Researcher: How does a small helical binder grip a site where exposed, greasy loop residues sit beside charged and polar strands? It has to cover the former while offering the latter partners as good as water. The target is a family I36 peptidase inhibitor from Barrientosiimonas, or possibly one domain of it.

The target sequence is MKIKTVRRTAAAAAVVGAAATGIALAPGAKADSSFTGPNGYISSSCSGSLINSGRLYSSNGTRHSTAQWRLYYSSSNGGTNCLVLNDNIWGSHDMTAAIRYAYNYNDGAKDSGVFANYAGASNLKNAAGRCIGITVSLTEHDGTVYSYNRESFHCG

The starting 68-residue minibinder is QSDEEEQKEFQKLTQQDTKEFEKKFGPHPKGKSIKEVYKAMSPEQKKAYDKMYKKFEKIMEKVFKKYQ

This is the structural model for those sequences.
Amino acid sequence: MKIKTVRRTAAAAAVVGAAATGIALAPGAKADSSFTGPNGYISSSCSGSLINSGRLYSSNGTRHSTAQWRLYYSSSNGGTNCLVLNDNIWGSHDMTAAIRYAYNYNDGAKDSGVFANYAGASNLKNAAGRCIGITVSLTEHDGTVYSYNRESFHCG
Amino acid sequence: QSDEEEQKEFQKLTQQDTKEFEKKFGPHPKGKSIKEVYKAMSPEQKKAYDKMYKKFEKIMEKVFKKYQ
Repeated sequence: MKIKTVRRTAAAAAVVGAAATGIALAPGAKADSSFTGPNGYISSSCSGSLINSGRLYSSNGTRHSTAQWRLYYSSSNGGTNCLVLNDNIWGSHDMTAAIRYAYNYNDGAKDSGVFANYAGASNLKNAAGRCIGITVSLTEHDGTVYSYNRESFHCG
Repeated sequence: QSDEEEQKEFQKLTQQDTKEFEKKFGPHPKGKSIKEVYKAMSPEQKKAYDKMYKKFEKIMEKVFKKYQ
């Protein structure tokens, strides 16, 4: 079990994205294991400028009331993208914040666990001029999974 | 900036309800997910939690709207 120190950074705008269809792991399992590939790492907070943010959605399209993912960019390390998922509501939740090069699930960073405040910060280096993907998820008190998945964006 | 302001405002607007809930029913158990905690709640606790959850939903919607 992991409890992350709360840290908030500025959020500029929420981007309303299409509901992502996520495939849940095996029933009864805990959240996905954390993972870092060659160009991934997990930090306590994000550096850089906020470049995107959004919400989480259930499989039927219901928006989670409080959770928000935020994506930051820094020119460090060949361009670093940093992802945080904040739950913004009472209680600890099964949460995942994963970032990767687009369609490359073997390089990037995934932070999964039971968190009181946030999952992440999940970082991907050497991303300048490359497309990236993200997956975020949170499981609520009634078992409903809220998520957002984007396979490829921020390609500049 | 606005992200920090959003979280601070939400916390300010919800902290009294959170404190009252925890005083009556105890704090969130360490190491347990809200799914596990909710399943273990009595009917009285579930009713109180559901009411607080719906209130927080409304508060956060207003906070998000303010900082868009």

Modeller: All the structures and outcomes here are computed by a structural model, so they are plausible but unmeasured. The binder's first helix lies by target R70 and N88, its middle surrounds target W90 and H141, and its third helix runs from I89 toward R55. Each trial is compared with the baseline, the best design so far.

Researcher: The first trial is F to Y at position 10, in helix 1, where the phenylalanine rests against target N88.

Modeller: That is predicted to stabilize the complex, and it joins the baseline. Y10 keeps the contact and hydrogen bonds to the N88 backbone, so the hydroxyl probably satisfies a polar group that phenylalanine cannot. The binder also resettles, with its E6 and Q7 bonding to target Q68 and R70.

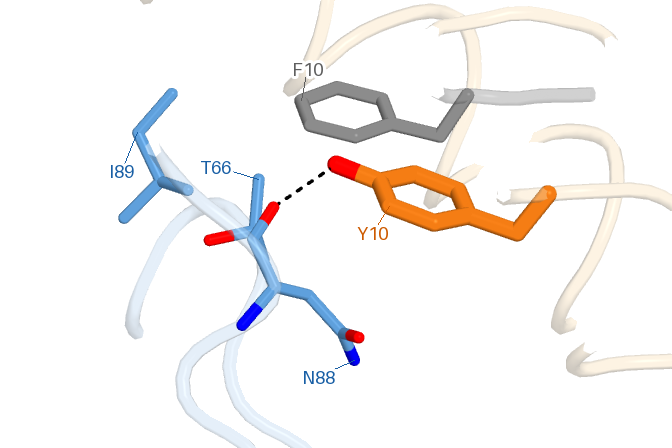
F to Y at position 10 beside target T66, N88 and I89, with the old side chain gray, the new one orange and target residues blue. The close-ups each come from a single predicted structure, whose polar contacts are dashed; the text goes by what most predictions agree on, which may be fewer bonds.

Researcher: What about Y to H at position 53, in helix 3? The tyrosine hydrogen bonds to target H64 and E140 and lies against S65 and I89.

Modeller: Predicted affinity is lower, so Y53 stays. Histidine retains I89 and the E140 bond but loses H64 and S65, and the new helix 1 bonds disappear. The smaller ring seems unable to span both target loops.

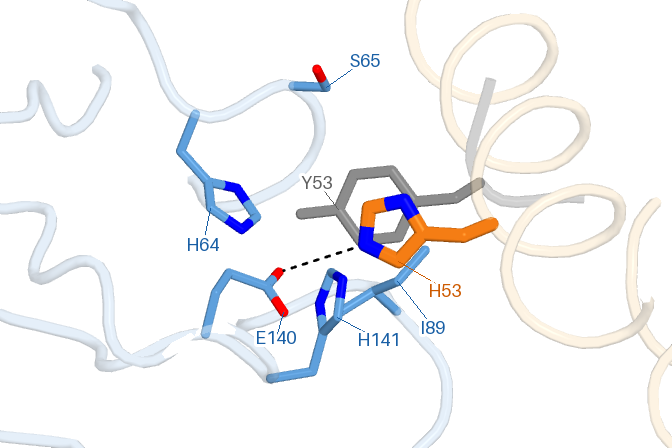
Y to H at position 53, with target H64, S65, I89, E140 and H141.

Researcher: Take Q to M at position 7 with I to A at position 34. Q7 hydrogen bonds to target R70 and N88. I34, in helix 2, touches target W90 through H93 and H141, and bonds backbone to backbone with S92.

Modeller: This is a poorer predicted binder and is set aside. The binder sits differently, M7 finds no lasting partner, and A34 keeps only H93 and H141. Lost hydrogen bonds and lost bulk could each be responsible.

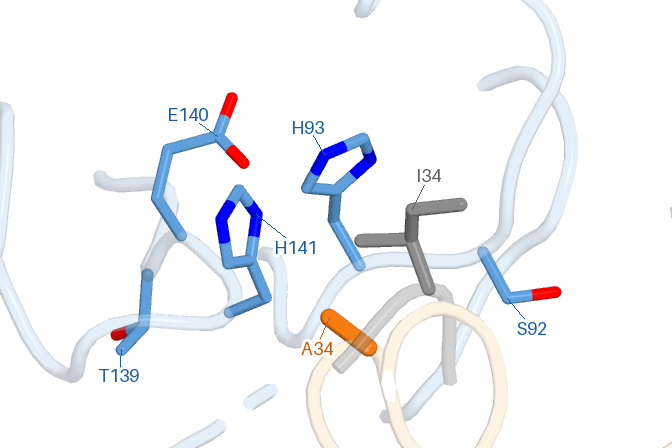
I to A at position 34 near target S92, H93 and H141, with the old binder overlaid on the new pose.

Researcher: And F to Y at position 64? That helix 3 ring meets target G54, R55 and Q68.

Modeller: Predicted affinity is higher, and Y64 enters the baseline. It still lies against R55 and Q68, with no new hydrogen bond. A hydroxyl may suit these polar surroundings, but the contacts don't explain the gain.

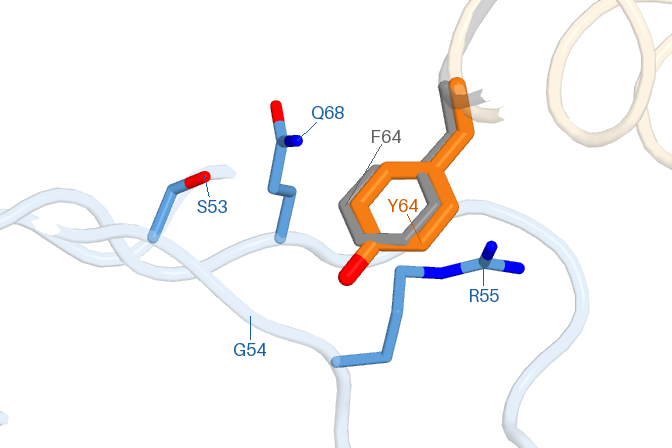
F to Y at position 64, with target G54, R55 and Q68.

Researcher: Next come T to A at position 14 and H to Y at position 28. T14, in helix 1, has no consistent target partner. H28, in a loop, covers target W90, G91 and S92 and bonds to the S92 backbone.

Modeller: Together they are predicted to destabilize the complex greatly, and neither is kept. Y28 reproduces the histidine's contacts, and A14 grazes target V16. The binder moves, and its I34 leaves target G91 and S92, but this trial cannot apportion the blame.

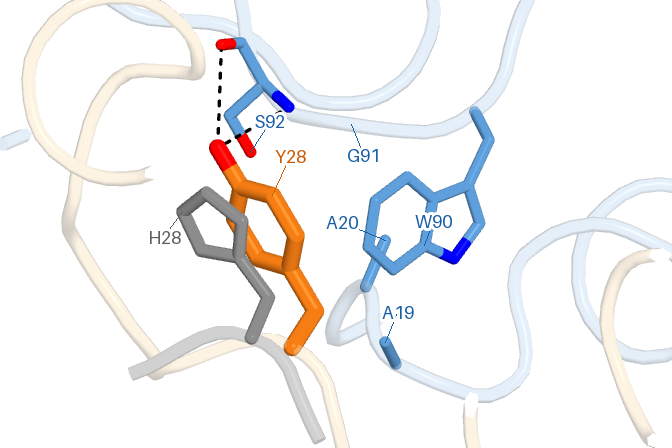
H to Y at position 28 near target W90, G91 and S92, with the old binder overlaid on the new pose.

Researcher: How about I to V at position 34 with Y to W at position 49? I34 sits between target W90 and H141, while Y49, in helix 3, leans on W90 and bonds to its backbone.

Modeller: The result is a much poorer predicted binder, so the baseline stands. V34 no longer reaches W90. W49 touches W90 and H141 but lacks the backbone bond, and binder V37 and M41 lose W90 too. Either change might disturb the fit around that tryptophan.

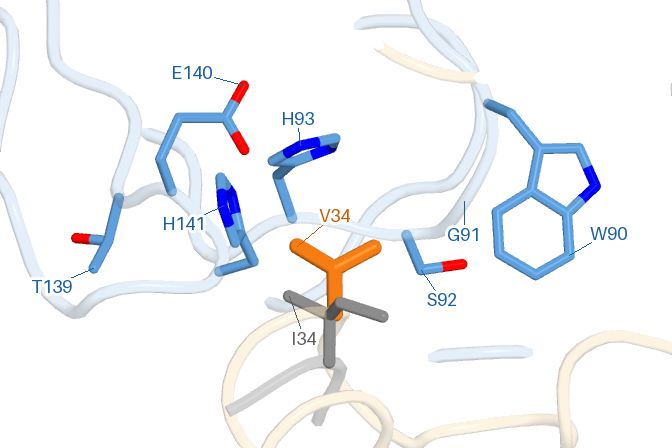
I to V at position 34 near target W90, H93 and H141, with the old binder overlaid on the new pose.

Researcher: What does T to A at position 14 do alone, given that the threonine makes no regular target contact?

Modeller: Predicted affinity falls sharply, and T14 is retained. Alanine has no partner either, yet binder E6 loses target Q68, and binder V37 and M41 lose W90. The effect is presumably indirect, perhaps through how the helices sit together. This change could account for the earlier loss alongside Y28.

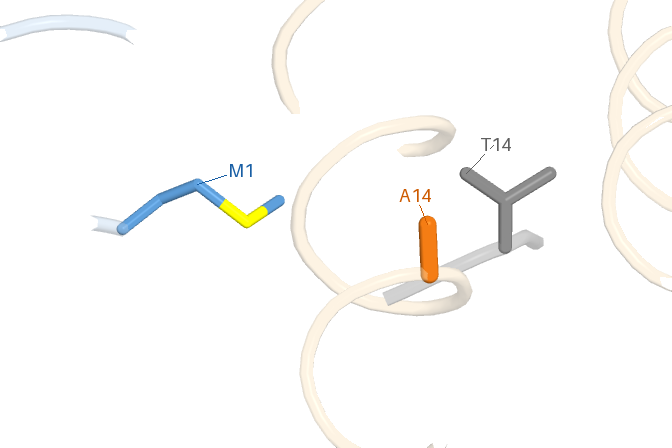
T to A at position 14, with target M1.

Researcher: Suppose H to Y at position 28 accompanies I to A at position 34. Both original residues touch target W90, G91 and S92.

Modeller: The pair is predicted to destabilize the complex severely and is dropped. Y28 again preserves the local contacts. A34 keeps its backbone bond, H93 and H141 but gives up W90 and G91. An underfilled space is a reasonable guess, though neither change is isolated.

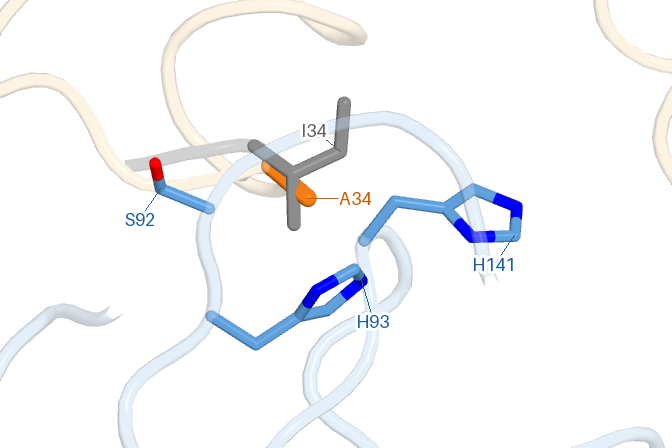
I to A at position 34 near target S92, H93 and H141, with the old binder overlaid on the new pose.

Researcher: And Q to P at position 1, where the glutamine just brushes target S49?

Modeller: Predicted affinity is essentially unchanged, and the baseline keeps Q1. Proline makes no lasting contact, so this terminus probably contributes little.

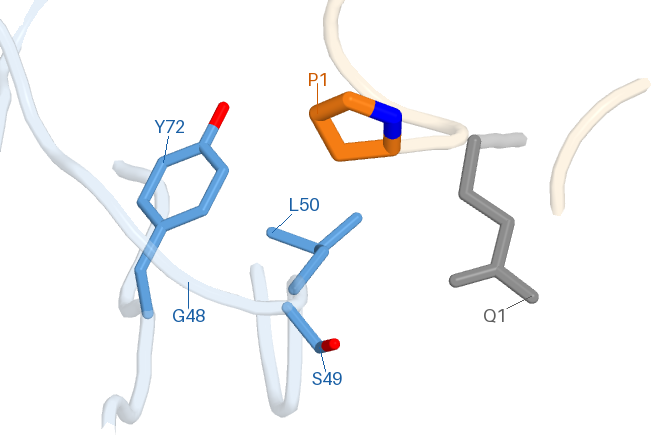
Q to P at position 1, with target S49, L50 and Y72.

Researcher: Consider I to M at position 34 with M to F at position 60. I34 contacts target W90 through H93 and H141, and M60, in helix 3, meets target T66 and N88.

Modeller: This is a better predicted binder, and both changes go into the baseline. M34 preserves the S92 backbone bond and most of the packing. F60 adds R55 and Q68 to the old partners, and binder E6 forms a salt bridge with target R70. A broad ring plausibly covers these flat polar groups well, but the credit belongs to the pair.

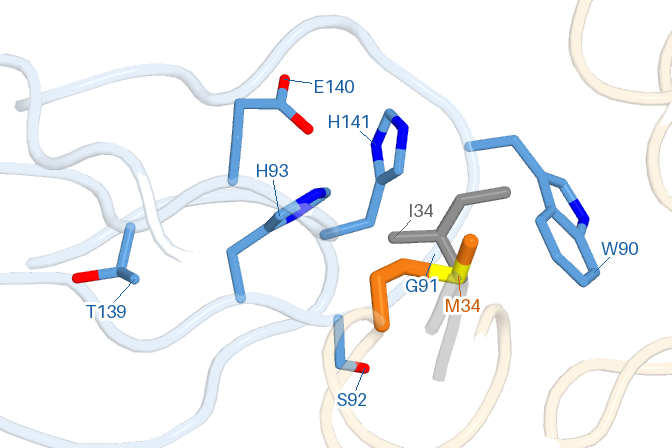
I to M at position 34, with target W90, G91, S92, H93 and H141.

Researcher: Now H to Y at position 28 comes with F to R at position 60. H28 lies along target W90 to S92, and F60 spans target R55, T66, Q68 and N88.

Modeller: Predicted affinity is far lower, and both are discarded. The binder repositions, and R60 bonds to S65 and keeps T66 while leaving R55, Q68 and N88. Repulsion from target R55 may contribute. Y28 retains its contacts but remains a suspect, since each design containing it so far fares badly.

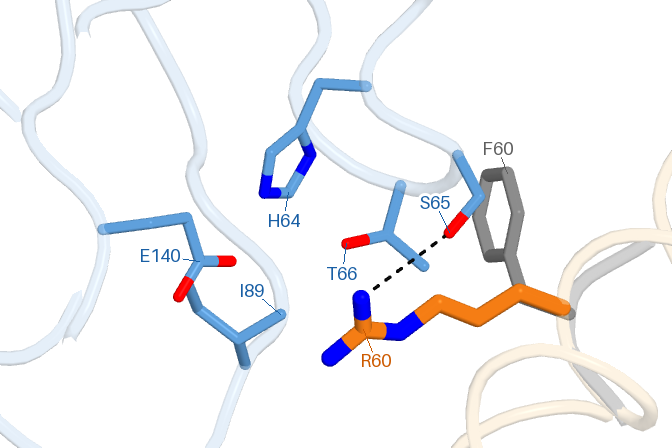
F to R at position 60 near target S65 and T66, with the old binder overlaid on the new pose.

Researcher: What of E to D at position 61? The helix 3 glutamate forms salt bridges with target R55 and R63.

Modeller: The complex is predicted to be about as stable, and E61 stays. The shorter aspartate only skims R63. Those salt bridges may be worth little because water competes for both partners.

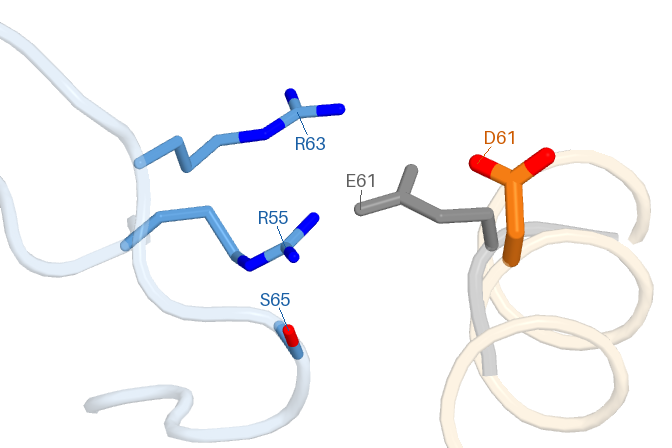
E to D at position 61, with target R55, R63 and S65.

Researcher: And K to R at position 35, in helix 2? The lysine has only glancing contact with target E140, H141 and G143.

Modeller: It is a comparable predicted binder, so K35 remains. Arginine settles against H141 and G143, but extra contact at this edge apparently buys little.

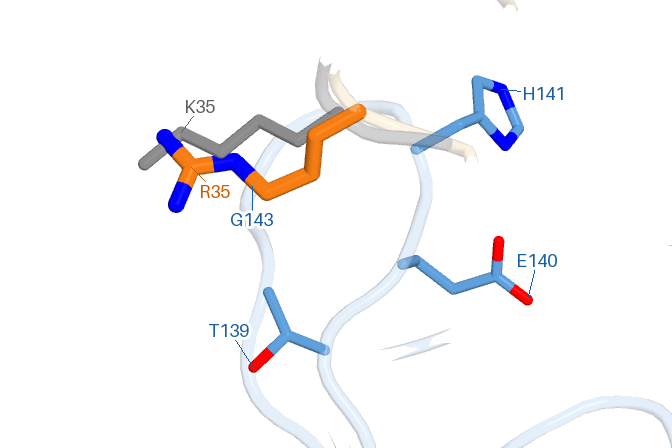
K to R at position 35, with target E140, H141 and G143.

Researcher: How does D to V at position 3 fare? In helix 1, D3 touches target L50, R70 and Y72 and hydrogen bonds to Y72.

Modeller: The change is predicted to destabilize the complex and is not adopted. Valine keeps L50 and R70 but loses Y72, and the bridge from binder E6 to R70 goes too. A carboxylate likely suits the neighboring arginine and tyrosine hydroxyl better than a hydrocarbon does.

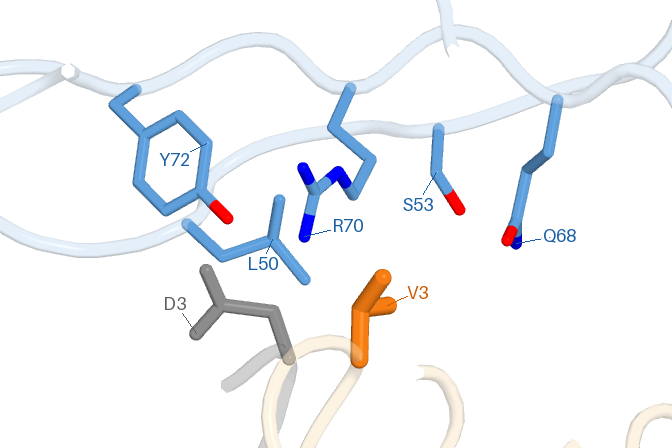
D to V at position 3, with target L50, R70 and Y72.

Researcher: What about K to P at position 30, a loop residue with no persistent target contact?

Modeller: Predicted affinity holds level, and the baseline is unaltered. Proline makes no lasting contact either, and the loop seems to tolerate its rigidity.

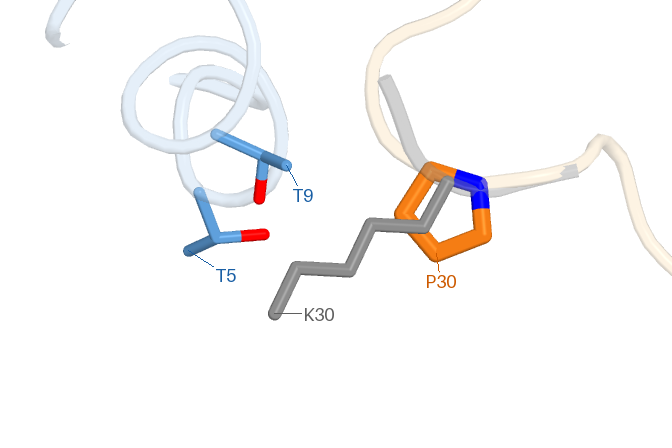
K to P at position 30, with target T5 and T9.

Researcher: Take D to N at position 3 with F to Y at position 60. D3 meets target L50, R70 and Y72, while F60 covers target R55, T66, Q68 and N88.

Modeller: That makes a far poorer predicted binder, and neither is carried forward. N3 bonds to R70 and N86 but leaves L50 and Y72. Y60 bonds to Q68 but leaves R55, and binder Q7 loses its R70 bond. The missing charge or the added hydroxyl could be at fault, and the new hydrogen bonds evidently don't compensate.

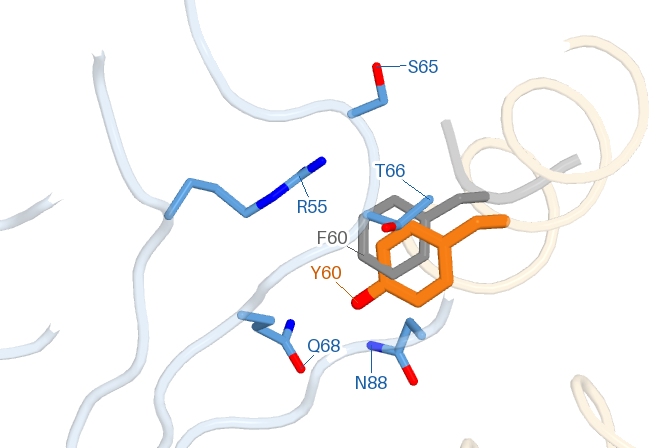
F to Y at position 60, with target R55, T66, Q68 and N88.

Researcher: Which design comes out best overall?

Modeller: The one carrying Y10, M34, F60 and Y64. It is a far better predicted binder than the start, with a confidently modelled interface.

Its sequence is QSDEEEQKEYQKLTQQDTKEFEKKFGPHPKGKSMKEVYKAMSPEQKKAYDKMYKKFEKIFEKVYKKYQ

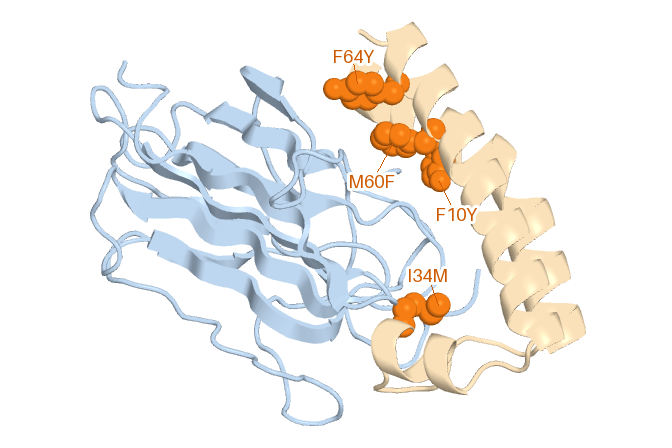
The final complex, with the target pale blue, the binder pale orange and side chains that differ from the start as orange spheres.

Researcher: So what does this target want from a binder?

Modeller: The predictions favor enclosing target W90 with binder F21, E22, H28, M34, Y49 and M52. Position 34 appears to suit a long hydrophobic side chain reaching from W90 to H141, with its backbone bonded to target S92. Near target R70, they favor polar partners: aspartate at binder position 3, glutamate at 6 and glutamine at 7.

Aromatic rings carry much of the rest. Binder Y10 bonds to the target's N88 backbone, Y53 links its I89 and E140, and F60 and Y64 cover its R55 and Q68. Binder positions 1, 30, 35 and 61 tolerate the changes tried.

The predictions argue against valine at binder position 3, histidine at 53 and alanine at 14, even though T14 lacks a target partner. On evidence from paired changes only, they also discourage asparagine at 3, methionine at 7, tyrosine at 28, smaller residues at 34, tryptophan at 49, and arginine or tyrosine at 60.